Mutating a minibinder against WcaF

The target is the colanic acid biosynthesis acetyltransferase WcaF from Cyanophyceae.

Target sequence: MGSSSVQLAKYTPLSSYNAGASFLAQLLWFYIGSPLLMAYWLPFSGLKVRILRLFGAAIGAGVRIKPGVRVKFPWRLSVGDSCWLGENVWIDNLAPVVLDHNVCLSQGVYLCTGNHDWSKPTFDLRTGAIRIEHSAWIGAKAVVGPKVTVGEGAVLSLGSVASASLACWTIYAGNPAQPIKKRHISPAVD

Starting minibinder: MSPSSAINAAYALAKFLLENGEGEEDRRTGREILRIILEILDEYEDDFRFSITRQDVEDALEAN

All structures and outcomes here are computed predictions, with no measured affinities behind them.

Round 1 makes D26Q in helix 2 of the binder. The starting design has no reliable placement on the target, so Asp26 has no contacts to assign. The variant comes out behind in the prediction. Its placement is also uncertain, so contacts cannot explain why trading a negative charge for a neutral amide hurts.

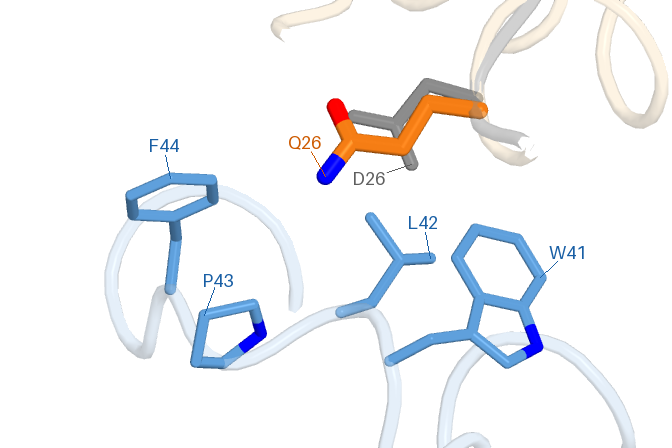
D26Q with target Trp41, Leu42, Pro43 and Phe44, the old binder overlaid on the new pose; in close-ups the old side chain is gray, the new one orange and target residues blue. These views use one predicted model apiece and draw its polar contacts as dashes; the text goes by what most predictions agree on, which may be fewer bonds.

Round 2 returns to the starting design for L13V in helix 1, where Leu13 has no defined partner. Predicted affinity is lower. No dependable binding mode emerges. Valine is shorter than leucine and branches at the beta carbon, so it may offer both less reach and less support for the helix.

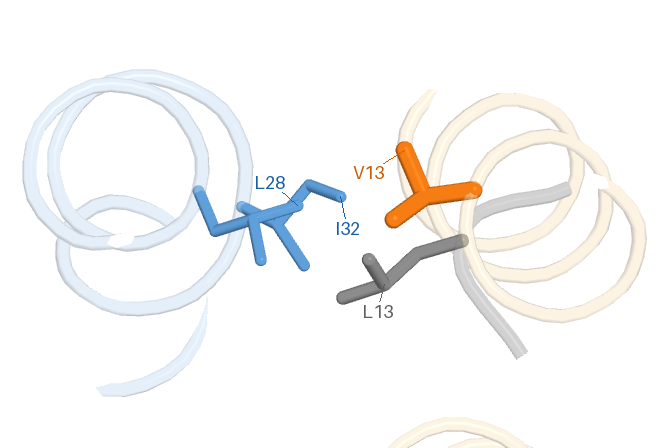
L13V with target Leu28 and Ile32.

Round 3 tries A10G, at another helix 1 position whose contacts are unknown. The starting design stays ahead in the prediction. The variant also fails to settle on the target. Glycine removes a methyl group and makes the backbone more flexible, which could loosen the helix.

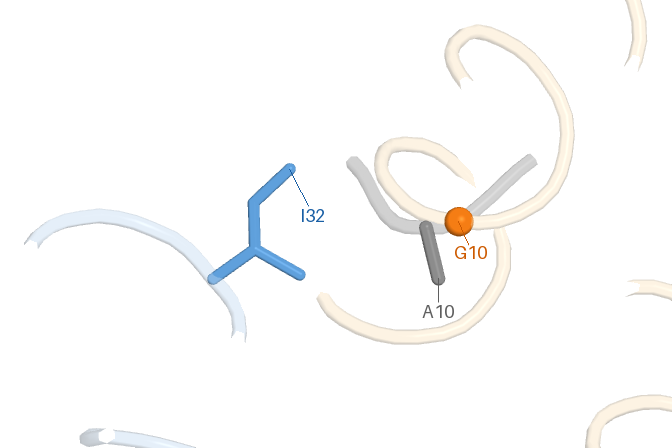
A10G with target Ile32.

Round 4 puts I40F in helix 2, where Ile40 has no assigned partner. The mutation lowers predicted affinity. With the complex still uncertain, there is no telling whether the larger, flat ring fits poorly against the target or within the binder.

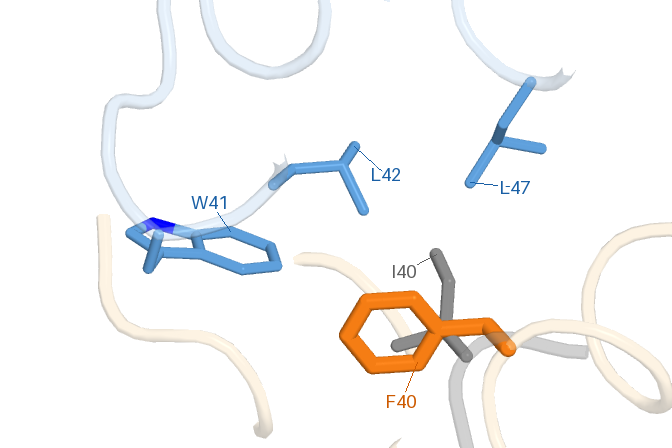
I40F with target Trp41, Leu42 and Leu47.

Round 5 makes the same exchange one turn earlier, I36F, again without known contacts for the isoleucine. This too comes out behind in the prediction. The binder remains unplaced, and the two rounds together suggest that simply adding aromatic bulk to this stretch of helix does not help.

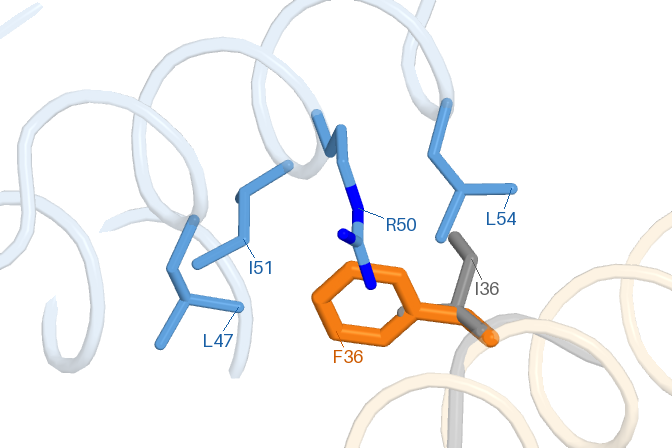
I36F with target Leu47, Arg50, Ile51 and Leu54, the old binder overlaid on the new pose.

Round 6 reverses a charge in helix 2 with E32K. What Glu32 touches in the starting design is unresolved. Predicted affinity is lower with lysine, and the modelled complex is too doubtful to tie the loss to any particular charge pair.

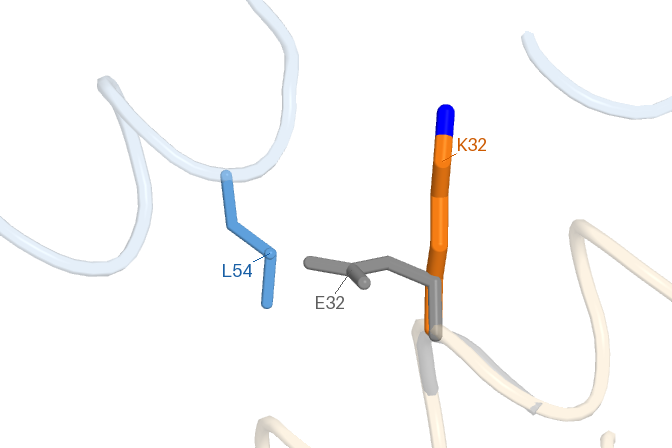
E32K with target Leu54, the old binder overlaid on the new pose.

Round 7 tests P3D near the beginning of helix 1, where Pro3 has no established contact. The variant falls behind the starting design in the prediction. Aspartate often suits the first turn of a helix, but no trustworthy pose appears and the result goes unexplained.

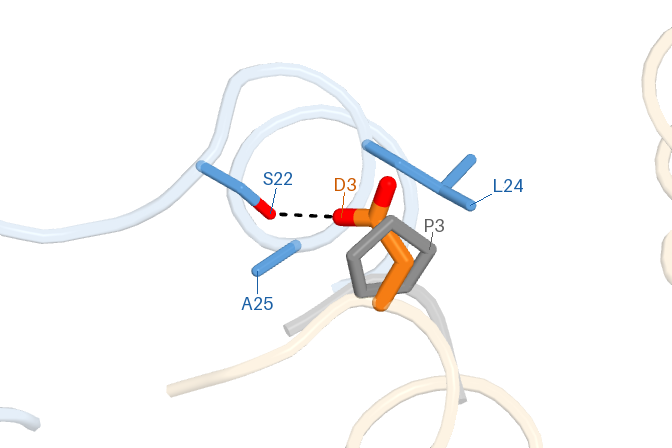
P3D with target Ser22, Leu24 and Ala25, the old binder overlaid on the new pose.

Round 8 changes both helices of the starting design with L13W+T29I. Neither Leu13 nor Thr29 has a defined partner. The pair comes out ahead in the prediction and gives the best design so far. The binder now has a credible pose: its Trp13 lies against target Leu24, Leu27, Leu28, Tyr31 and Ile32, and its Ile29 meets target Leu54. A broad indole ring suits this hydrophobic helical surface, and isoleucine replaces a hydroxyl with hydrocarbon next to a leucine. A preference for bulk at binder position 13 would also fit the result with valine, but neither mutation is tested alone, so the credit cannot be divided.

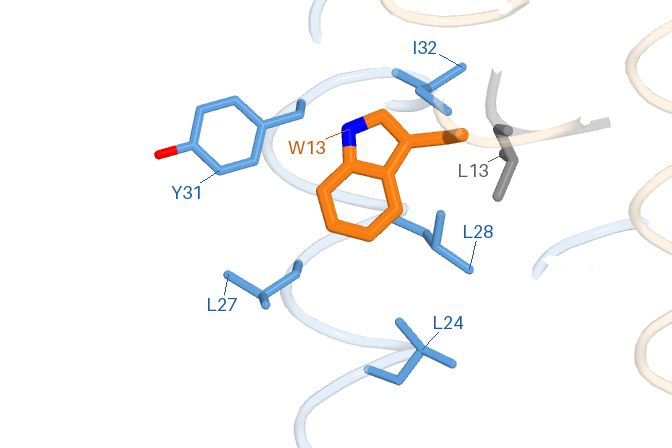
L13W with target Leu24, Leu27, Leu28, Tyr31 and Ile32.

Round 9 builds on that design with I29M, replacing the isoleucine that rests on target Leu54. Predicted affinity is higher, and methionine is kept. Met29 holds the same partner, while binder Ile36 and Ile40 gain contact with target Leu47 and binder Glu39 loses it. Methionine is nonpolar but lacks the beta branch of threonine and isoleucine, which may let helix 2 settle with its hydrophobic side chains better placed.

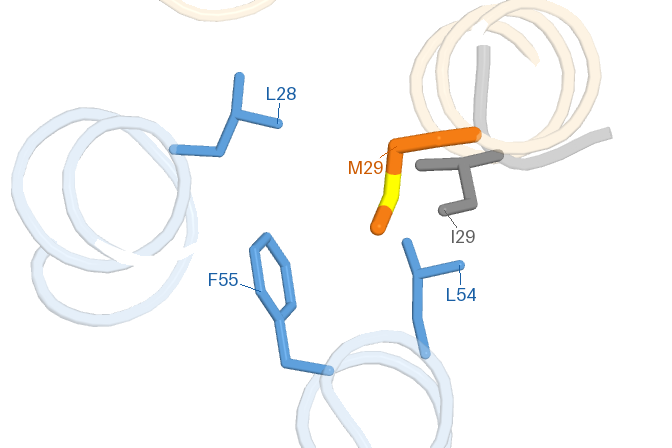
I29M with target Leu28, Leu54 and Phe55.

Round 10 makes A9L in helix 1, where Ala9 only grazes target Tyr31 and Ile32. Predicted affinity is essentially unchanged, and alanine stays. Leu9 does press against target Tyr31, so a fuller contact need not bring a predicted gain. This position may lie at the rim of the interface, where extra hydrocarbon is only partly buried.

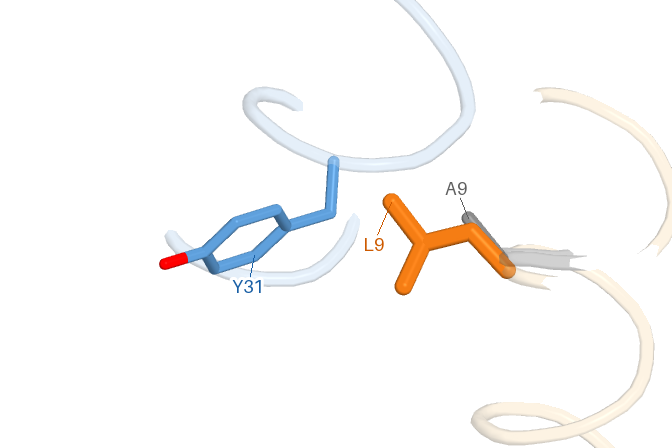
A9L with target Tyr31.

Round 11 tries the same exchange a turn earlier, A6L, where Ala6 sits against target Trp41. The variant comes out ahead in the prediction and becomes the best design so far. Leu6 reaches target Ile32, Pro35 and Leu36. Elsewhere, binder Trp13 renews its contact with target Leu24, and binder Phe48 meets target Trp41, while a backbone hydrogen bond between binder Met1 and that tryptophan is lost. Leucine probably fills a nonpolar patch beyond the reach of alanine, and the added packing appears to outweigh the lost bond.

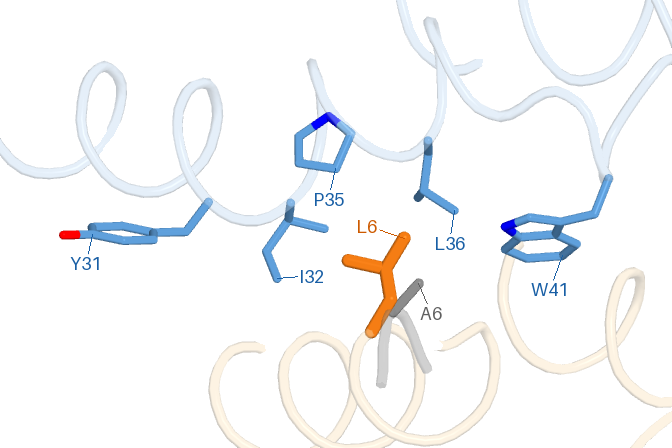
A6L with target Tyr31, Ile32, Pro35, Leu36 and Trp41.

Round 12 combines P3V+E39W. Binder Pro3 lies against target Trp41, and binder Glu39 forms a salt bridge with target Arg50. Predicted affinity is far lower, and both mutations are dropped. The binder can no longer be placed reliably. Tryptophan removes the charge pairing and may crowd the interface, while valine gives up the packing of a proline ring on an indole. Either or both could be responsible.

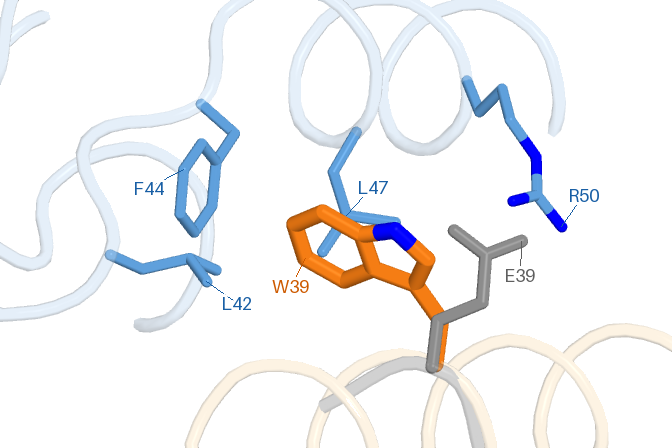
E39W with target Leu42, Phe44, Leu47 and Arg50, the variant overlaid on the earlier design's pose.

Round 13 makes A9W+L17M in helix 1. Ala9 just brushes target Ile32, and Leu17 touches target Leu24 and Leu28. The pair comes out behind the best design so far in the prediction and is not kept. Trp9 lies on target Tyr31 and Ile32, while Met17 retains target Leu28 but loses Leu24. As with Leu9, more contact at this binder position may bring little. The loss could come from poorer packing by methionine or from the bulk of tryptophan, and this round cannot separate them.

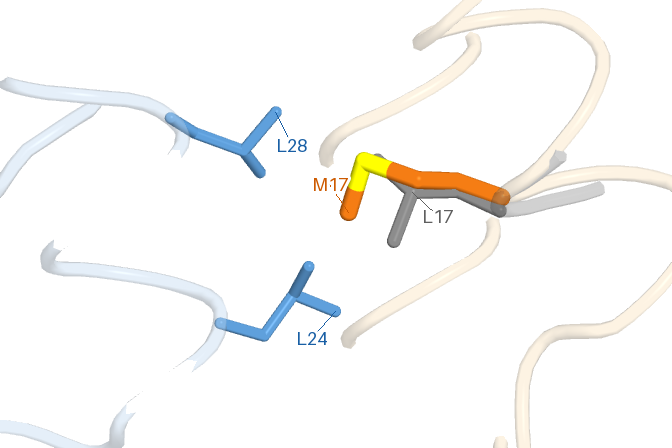
L17M with target Leu24 and Leu28.

Round 14 introduces L18A+E43Q. Leu18 in helix 1 has no lasting contact with the target, and Glu43 in helix 2 leans on target Phe44. Predicted affinity is higher, so both mutations carry forward. Ala18 still has no steady partner, and Gln43 stays on target Phe44. Binder Ile7 picks up target Trp41, and binder Asp26 meets target Leu24 as binder Trp13 leaves it. A neutral amide may be easier to bury beside an aromatic ring than a carboxylate, though the smaller Ala18 could also help by changing how the binder's helices sit together.

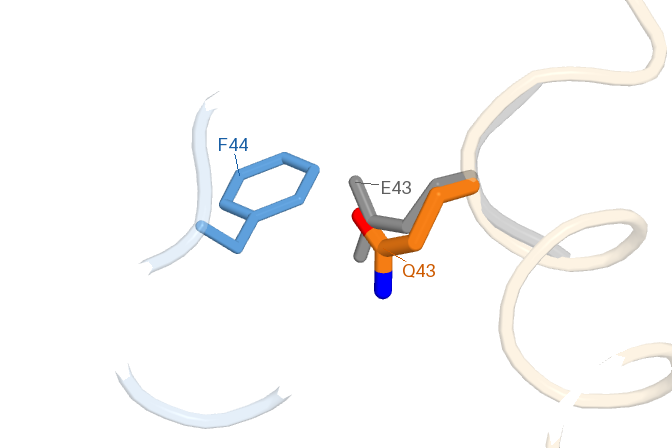
E43Q with target Phe44.

Round 15 makes Y44L in helix 2. Binder Tyr44 hydrogen-bonds to the backbone of target Trp41 and touches target Leu42 and Phe44. Leucine comes out ahead in the prediction and is kept. Leu44 nestles against target Trp41 and Phe44, with no hydroxyl to make the hydrogen bond, and binder Ile40 loses its contact with target Trp41. A compact aliphatic side chain seems to fit this aromatic loop well enough to make up for both losses.

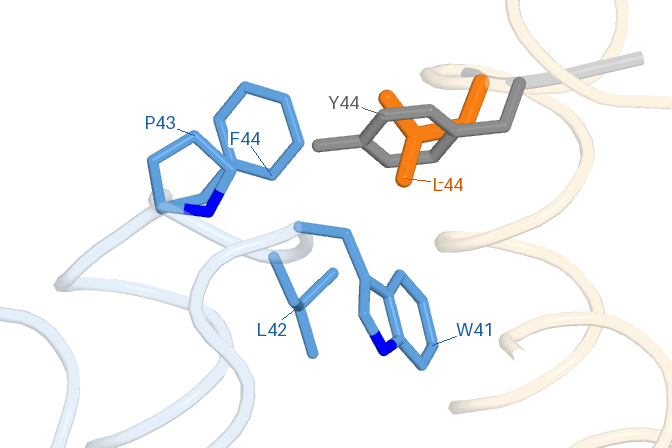
Y44L with target Trp41, Leu42, Pro43 and Phe44.

The best design overall carries A6L+L13W+L18A+T29M+E43Q+Y44L. Its predicted affinity is far higher than that of the starting design, and its interface is modelled with confidence.

Final sequence: MSPSSLINAAYAWAKFLAENGEGEEDRRMGREILRIILEILDQLEDDFRFSITRQDVEDALEAN

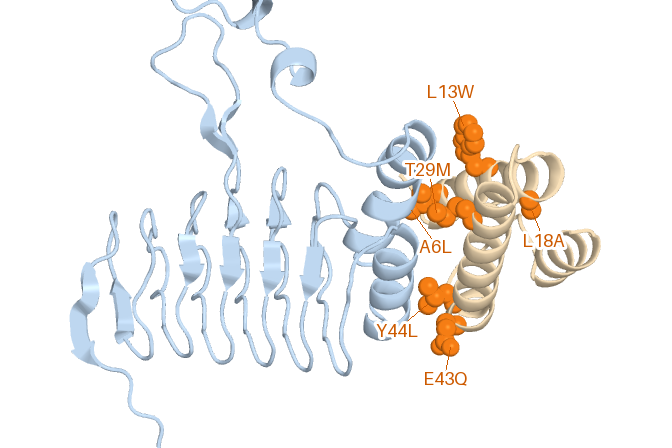
The whole final complex, with the target pale blue, the binder pale orange and the side chains that differ from the start as orange spheres.

The predictions favor a binder that lays a mostly nonpolar face over the target's hydrophobic helices and the loop carrying Trp41, Leu42 and Phe44. On binder helix 1, they favor a leucine-sized side chain at position 6 for target Ile32, Pro35 and Leu36, and probably a large aromatic at position 13 for target Leu28, although tryptophan is introduced only as part of a pair. Binder Ala10 fits against target Ile32, binder Leu17 covers target Leu24, and binder Pro3 and Ile7 rest on target Trp41.

On binder helix 2, the predictions favor a flexible methionine at position 29, which shares target Leu54 with binder Glu32. Binder Ile36 meets target Ile51, binder Ile40 covers target Leu42 and Leu47, and binder Glu39 also lies against target Leu47 in the final model. Facing the target's aromatic loop, the preferred binder residues are leucine over tyrosine at position 44 and possibly neutral glutamine at 43, with binder Phe48 adding to the cover on target Trp41.

The predictions give no reason to enlarge binder Ala9. They disfavor A9W+L17M and, much more strongly, replacing Pro3 and Glu39 together with valine and tryptophan. Binder Asp3, Gly10, Val13, Gln26, Lys32, Phe36 and Phe40 are also disfavored, though only tested in a design without a reliable pose. Overall, they favor nonpolar side chains sized to their patch of the target, even at the cost of a hydrogen bond.